# Editing a minibinder against a DUF3127 domain-containing protein

The target was a DUF3127 domain-containing protein from Bacteroidota.

Target sequence: MAFELTGKLIVKEDTVKISDRFQKREFVIDVPNEKNPEWNDTIKFQITQDRVDLIEPFNIGEDVKVAFNIRGKKWERDGRVNYFTNLEAWKIDKAGGGAGNAPSGAPMPDQLEELPPEEGGDDFPF

Starting minibinder: SEEALREVFSVMQDLWSTRRALLDFIAEDIDDVREARELIRAFMRYMRRSIRAALARVRGDEGAEEYRELLEDFYEDMEEELREFLREFEEEHQ

Co-folded model of the target and the binder:
């Protein structure tokens, strides 16, 4: 299942070469909280192998859309417990304004203007 | 200290996530047993270097001996899983 987050690129770590064929890289995005901008989340991602170059075209301060997998594991030994969680990115695009879409050469078709006419029409109150 | 503990968990997280990605890469893209063995050995060197660096950063902390023991246990578990993966890989690829 694919997950996506959009945020401002704030950290690009250097590539770490583990061997001639295997390397890793980390980057961090700042994800604004829609309800309270002071409660931003700073989210770190890992990219590995030949994907380490995915972040190269993006500059610090740009908004990016990151597609990623979530991976996790419980590590337990002799009563000691640790939960590992990792976000592994596999696609990075430039984020679009307003609508959260990338402003690629294929803009959102008819976008936003076909919104449900209103929140007023639906029968919210139960 | 809280700072020292963060250093220790940070290196554990990094090593775990990186190992996971390495094993996926080997399983998906490597057919040569010698290459798989070499990749795993390279990662084991990376892991030892990373642990030594973390222990150096927390050496002055009151908990330093406990952190060393924790990271040694972690290394042993990581190494055991790597050796098991390699054994199974070798059987599959002769």
């Amino acid at each position: 299942m694919a997950f996506e987050l959009t945020g401002k690129l704030i950290v690009k770590e250097d590539t770490v070469k583990i061997s001639d064929r295997f390397q890793k890289r980390e980057f961090v995005i700042d994800v604004p909280n829609e309800k309270n901008p002071e409660w931003n989340d700073t989210i770190k991602f890992q990219i590995t192998q030949d994907r380490v170059d995915l972040i190269e075209p993006f500059n610090i301060g740009e908004d990016v859309k990151v597609a990623f997998n979530i991976r996790g594991k419980k590590w337990e030994r002799d009563g000691r417990v640790n939960y590992f969680t990792n976000l592994e990115a596999w696609k990075i695009d430039k984020a679009g304004g307003g609508a959260g879409n990338a402003p690629s050469g294929a803009p959102m078709p008819d976008q936003l203007e076909e919104l449900p006419p209103e929140e007023g029409g639906d029968d919210f109150p139960f | 200290s809280e700072e020292a503990l963060r250093e220790v968990f940070s290196v554990m997280q990094d090593l775990w996530s990186t190992r996971r990605a390495l094993l996926d890469f080997i399983a998906e893209d490597i057919d040569d047993v010698r290459e798989a063995r070499e990749l795993i050995r390279a990662f084991m060197r990376y892991m030892r270097r990373s642990i030594r660096a973390a222990l150096a950063r927390v050496r002055g902390d009151e908990g330093a001996e406990e952190y060393r023991e924790l990271l040694e246990d972690f290394y042993e578990d990581m190494e055991e899983e790597l050796r098991e993966f390699l054994r199974e890989f070798e059987e599959e690829h002769q």

All structures and effects on binding described here came from calculation, and none was measured experimentally.

## Helices 1 and 2 against the target's strands

The first step changed binder Glu3 to Ala and Leu22 to Met, both in helix 1, and left predicted binding about the same. Position 3 made no lasting target contact, while methionine lay against target Phe22 as leucine had, suggesting that either hydrophobic side chain suited that ring. Binder Leu39 also reached target Phe22. The starting design remained the running best.

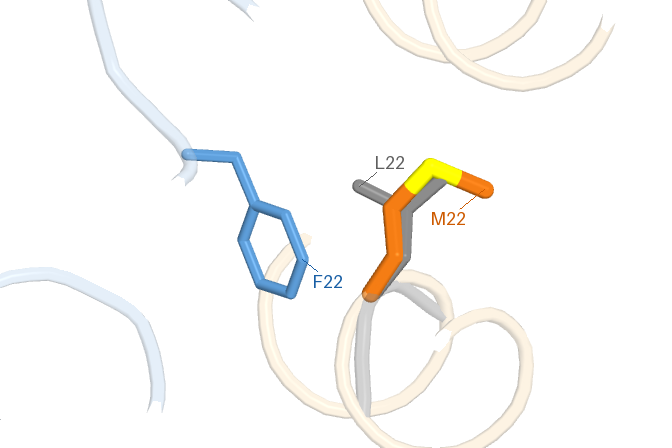
Leu22 to Met beside target Phe22, with the old binder overlaid on the new pose, the old side chain gray, the new one orange and target residues blue. Each close-up shows one of several predicted models, with close polar atoms joined by dashes; the description keeps to bonds found in a majority of the models.

Changing Arg6 to Ala, also in helix 1, made no appreciable difference to the calculation. Neither side chain engaged the target steadily, and the edit was set aside.

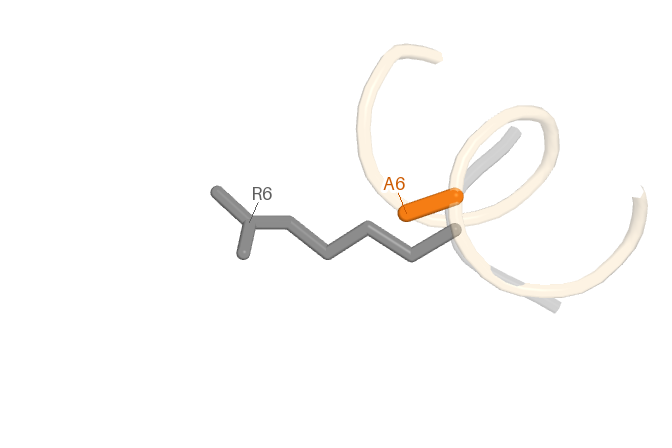
Arg6 to Ala in overlay, with no target residue near enough to draw.

In helix 2, Ala42 to Phe together with Tyr46 to Lys was predicted to destabilize the complex greatly. Phenylalanine rested on target Ile18 and Ser19, which alanine had only grazed. Lysine, however, kept only Ile18 of the target's hydrophobic Val16 and Ile18 patch, where tyrosine had lain. Farther away, binder Asp73 lost a backbone hydrogen bond and Glu76 a salt bridge, both with target Arg77. This step could not divide the blame between the edits, and both were dropped.

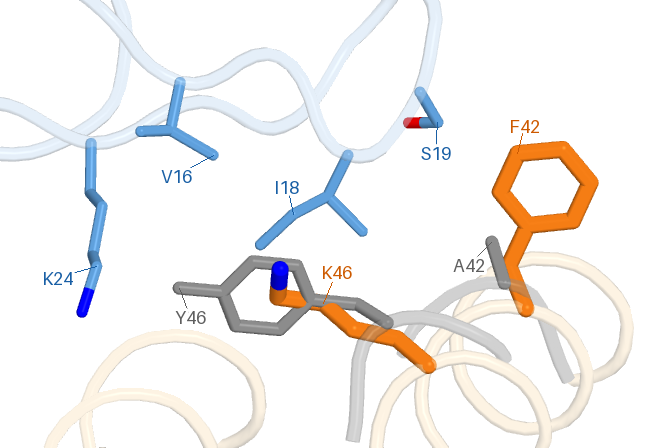
Ala42 to Phe and Tyr46 to Lys near target Val16, Ile18, Ser19 and Lys24.

The helix 1 pair Asp14 to Gly and Ser17 to Arg was disfavored by the calculation. Glycine gave up a salt bridge to target Lys24. Arginine lost serine's hydrogen bond to target Gln46 and paired with target Glu26, but also approached the positive target Lys44. Charge repulsion or glycine's tendency to loosen helices may have contributed. Neither edit was kept.

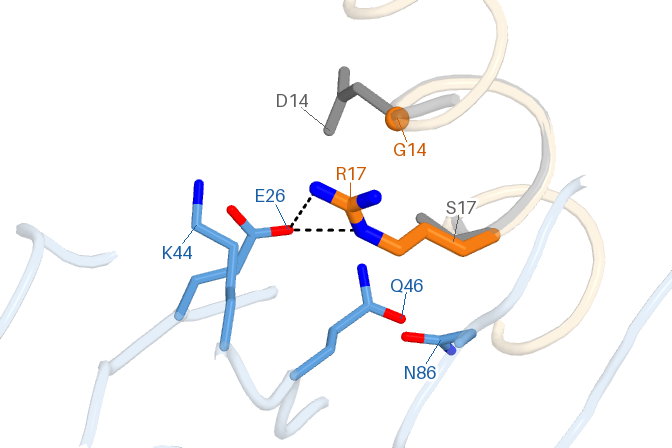
Asp14 to Gly and Ser17 to Arg in overlay, with target Glu26, Lys44, Gln46 and Asn86.

## Around target Arg71 and Trp75

Next came Arg20 to Glu in helix 1 and Leu70 to Ile in helix 3, a combination predicted to stabilize the complex. Binder Arg20 had placed its positive charge beside target Arg71, whereas glutamate formed a salt bridge there. Isoleucine preserved leucine's contacts with target Trp75 and Arg80. Turning repulsion into attraction seemed the likelier explanation, although neither edit was tried alone. Both entered the running best.

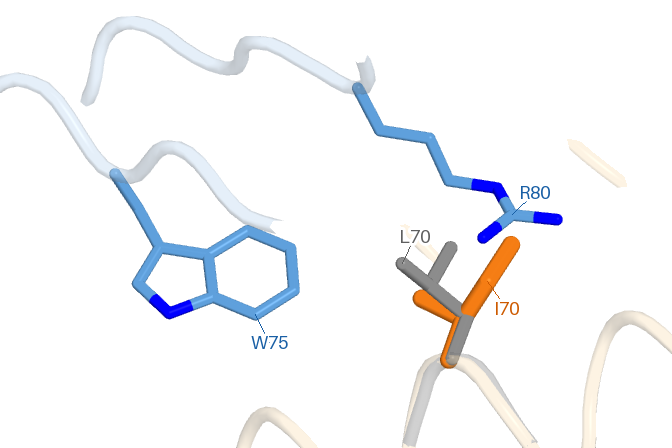
Leu70 to Ile in overlay, beside target Trp75 and Arg80.

## The patch from target Val16 to Phe22, and the periphery

Phe25 to Asn in helix 1, combined with Tyr46 to Glu in helix 2, was expected to hurt binding. Asparagine still met target Gln49 but no longer target Phe22. Glutamate retained target Ile18 while losing target Val16 and Leu115. Each edit replaced an aromatic ring with a smaller polar group, probably covering hydrophobic surface less well, and the pair was discarded.

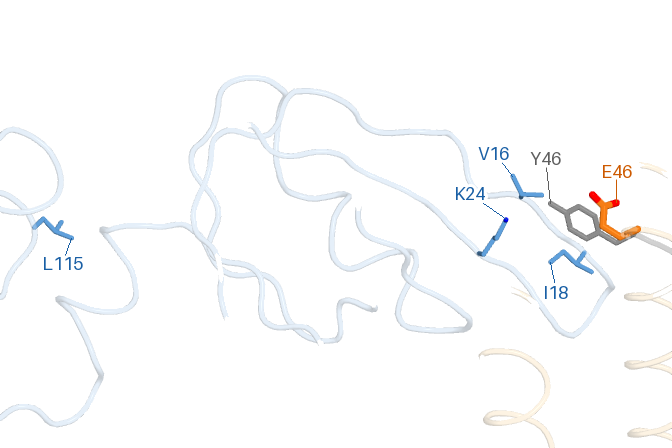
Tyr46 to Glu with target Val16, Ile18, Lys24 and Leu115.

The calculation was indifferent to Arg49 to Leu in helix 2. Arginine had touched target Leu115 and formed a salt bridge with target Glu118; leucine met target Pro116 instead. Meanwhile, binder Tyr46 exchanged its contact with target Val16 for a hydrogen bond to target Lys24. These gains and losses may have balanced, and the running best kept Arg49.

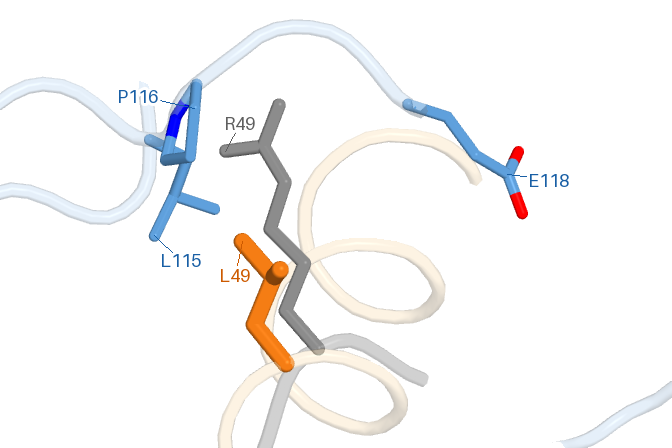
Arg49 to Leu near target Leu115, Pro116 and Glu118.

Tyr46 to Lys, this time alone, was predicted to destabilize the complex. Lysine reached target Ile18 but lost target Val16 and Leu115, and binder Arg49 lost its salt bridge to target Glu118. This isolated a cost at position 46, plausibly because a slender, charged chain could not cover the patch as a broad ring did. Tyrosine stayed.

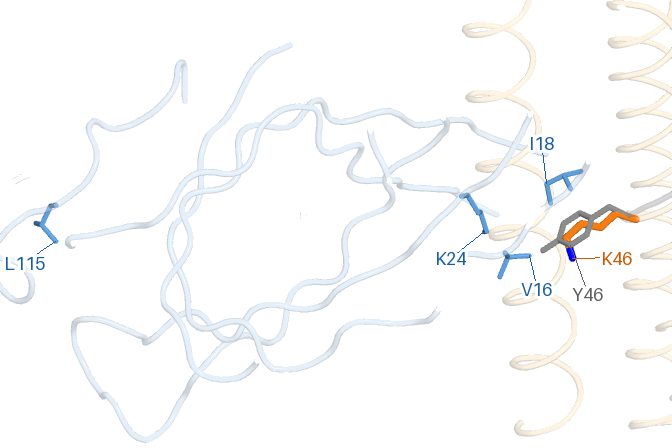
Tyr46 to Lys with target Val16, Ile18, Lys24 and Leu115.

At the binder's C terminus, Gln94 to Asn had essentially no predicted effect. Neither amide held a contact with the target, and the edit was not retained.

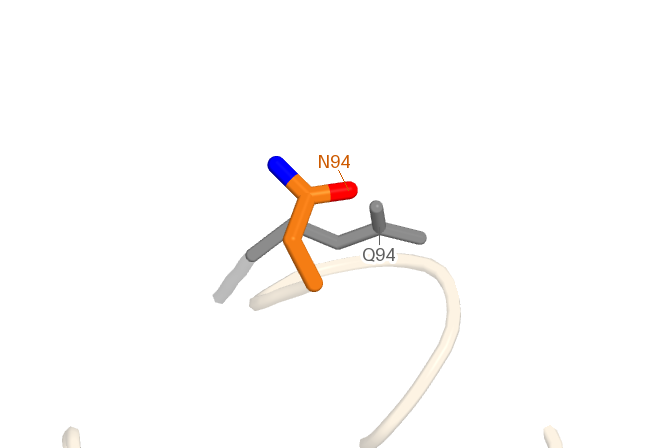
Gln94 to Asn, with no target residue within drawing distance.

## The strand from target Asn82 to Asn86, and charged contacts

Phe9 to Glu and Ser17 to Ala, made together in helix 1, were favored by the calculation. Glutamate hydrogen-bonded to target Asn82, a polar residue that phenylalanine had simply leaned against. Alanine stayed against target Asn86 and gave up serine's hydrogen bonding to target Gln46, which binder Thr18 took over. A better polar match and alanine's preference for helices could each have helped, despite a lost salt bridge between binder Glu66 and target Arg80. Both edits were carried forward.

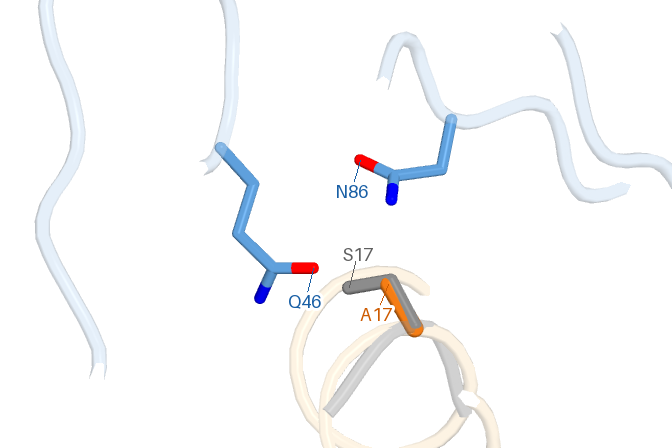
Ser17 to Ala beside target Gln46 and Asn86.

With Leu5 to Tyr in helix 1 and Glu35 to Arg in helix 2, predicted stability hardly moved. Tyrosine just brushed target Asn82, where leucine had made no steady contact. Arginine abandoned glutamate's salt bridge to target Arg21, suggesting that this pairing contributed little, as is common for salt bridges exposed to water. The running best was unchanged.

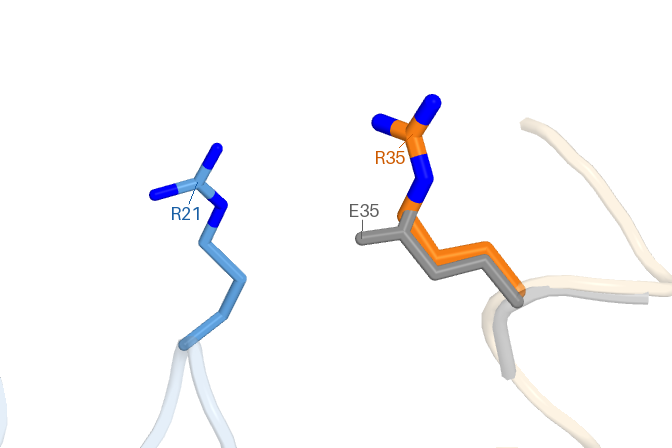
Glu35 to Arg near target Arg21.

Asp14 to Val with Glu35 to Asp also came out neutral in the calculation. Binder Asp14 had by now paired with target Lys44 while lying near the negative target Glu26, so valine removed an attraction and a repulsion together. The shorter aspartate at position 35 scarcely reached target Arg21, again suggesting a dispensable salt bridge. Neither edit was adopted.

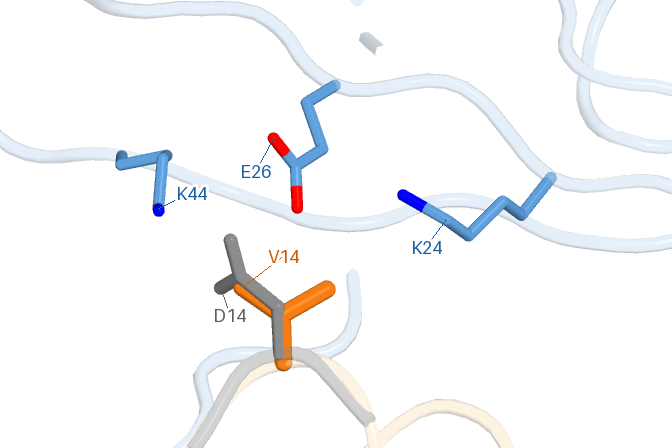
Asp14 to Val with target Lys24, Glu26 and Lys44.

Shortening Gln13 to Asn in helix 1 was expected to help binding. Asparagine kept the contact with target Phe84 and the hydrogen bond to the backbone of target Thr85, though it no longer pressed against that threonine. No new contact explained the gain; perhaps a shorter side chain sacrificed less freedom to make the same bond. Asn13 joined the running best.

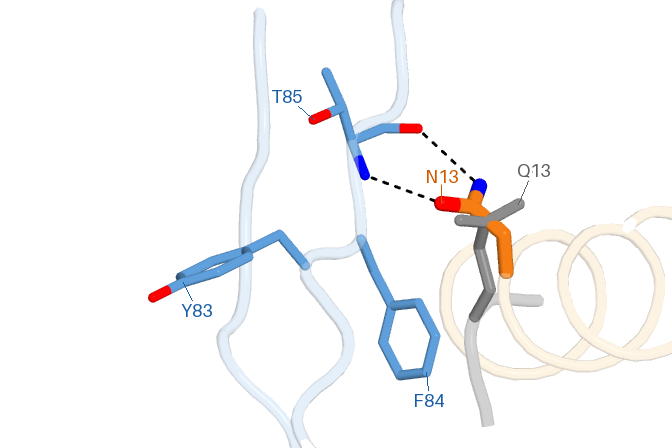
Gln13 to Asn beside target Tyr83, Phe84 and Thr85.

## Near target Ile18 and Arg77, and the outer surface

Met44 to Ile in helix 2 and Glu92 to Leu in helix 3 left the prediction about level. The binder's pose shifted, but neither position had a persistent target contact before or after. The edits were left behind.

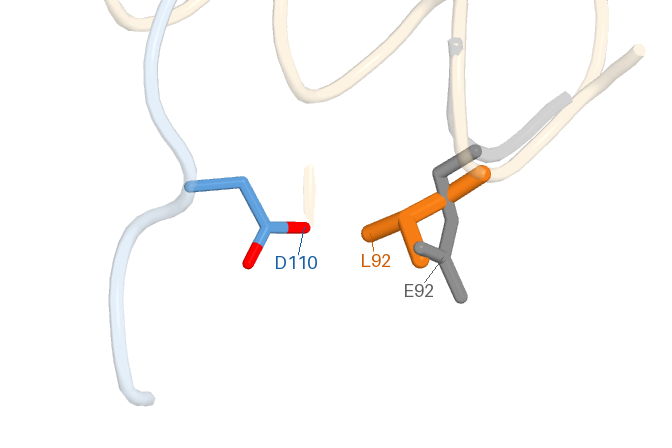
Glu92 to Leu in overlay, with target Asp110.

Phe43 to Tyr in helix 2 was neither favored nor disfavored by the calculation. Both rings only skimmed target Ile18, and the added hydroxyl found no target partner. Binder Thr18 lost contact with target Phe22 at no evident cost. Phe43 remained.

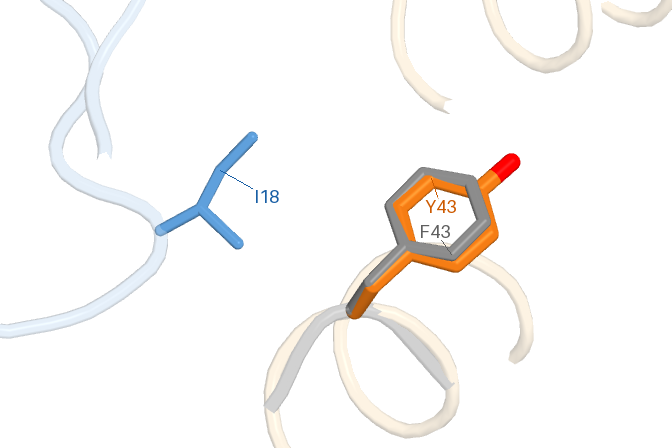
Phe43 to Tyr near target Ile18.

Pairing Phe43 to Ile with Asp73 to Ser in helix 3 brought no clear predicted change. Isoleucine sat more closely against target Ile18. Serine preserved contact with target Trp75 and the backbone hydrogen bond to target Arg77. It lost salt bridges to target Arg77 and Arg80, but also removed a negative charge beside target Asp78. These effects may have offset one another, and the pair was not kept.

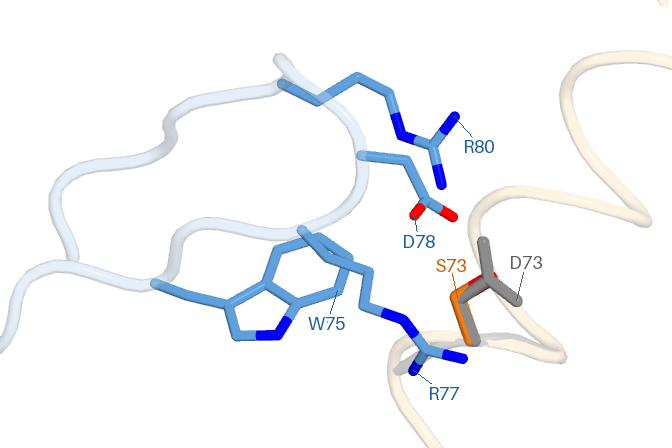
Asp73 to Ser in overlay, among target Trp75, Arg77, Asp78 and Arg80.

The calculation disfavored Asp14 to Tyr combined with Tyr46 to Asp. The new tyrosine lay against target Lys24 and Glu26, while aspartate at position 46 lost both the contact with target Val16 and the hydrogen bond to target Lys24. Binder Thr18 also lost its bond to target Gln46. The result fitted the earlier costs of replacing Tyr46, though position 14 could have contributed. Both edits were dropped.

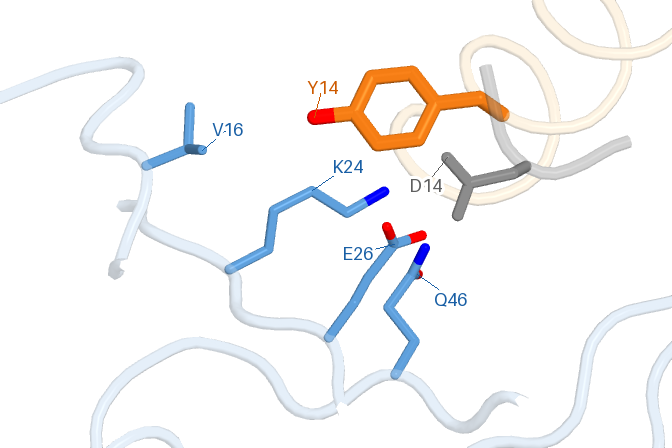
Asp14 to Tyr with target Val16, Lys24, Glu26 and Gln46.

Glu79 to Leu in helix 3 was expected neither to help nor to hurt. Neither residue made a sustained target contact, and the running best stood.

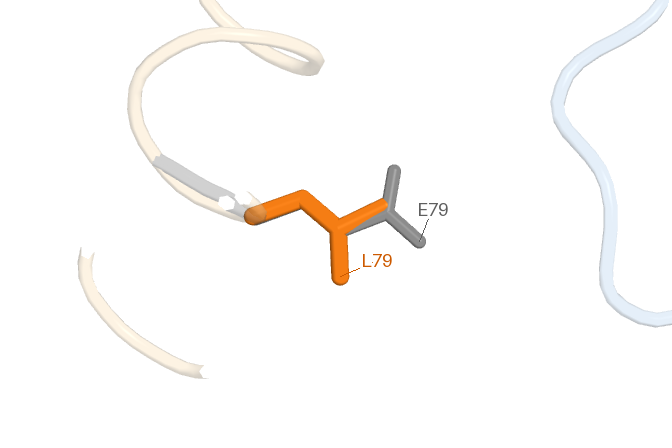
Glu79 to Leu in overlay, with no target residue close enough to show.

## The whole interface

The best design overall carried Phe9 to Glu, Gln13 to Asn, Ser17 to Ala, Arg20 to Glu and Leu70 to Ile. The calculation strongly favored it over the start, and its interface was predicted with confidence.

Final minibinder: SEEALREVESVMNDLWATREALLDFIAEDIDDVREARELIRAFMRYMRRSIRAALARVRGDEGAEEYREILEDFYEDMEEELREFLREFEEEHQ

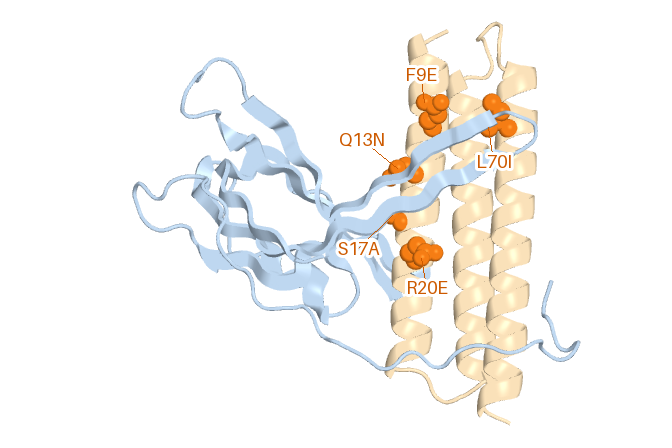
The final complex, with the target pale blue, the binder pale orange and side chains that differ from the start as orange spheres.

In the models, binder Met12, Trp16 and Phe74 gathered around target Phe84 and its neighbors, while helix 3 carboxylates at positions 73, 76 and 77 met target Arg77. Of these, only Asp73 was edited, and serine was tolerated in a paired step; the others' importance was inferred from contacts alone.

Along helix 1, the predictions favored a short amide at position 13 for the target backbone. Within paired edits, they favored glutamate at 9 with alanine at 17, and a negative charge at 20, facing target Arg71, with isoleucine at 70. They also favored keeping tyrosine at 46 over target Val16 and Ile18 and, less certainly, an aromatic ring at 25, while leucine or methionine served at 22. Edits away from the interface offered little. The predictions argued against charged replacements for Tyr46, and against combining glycine at 14 with arginine at 17.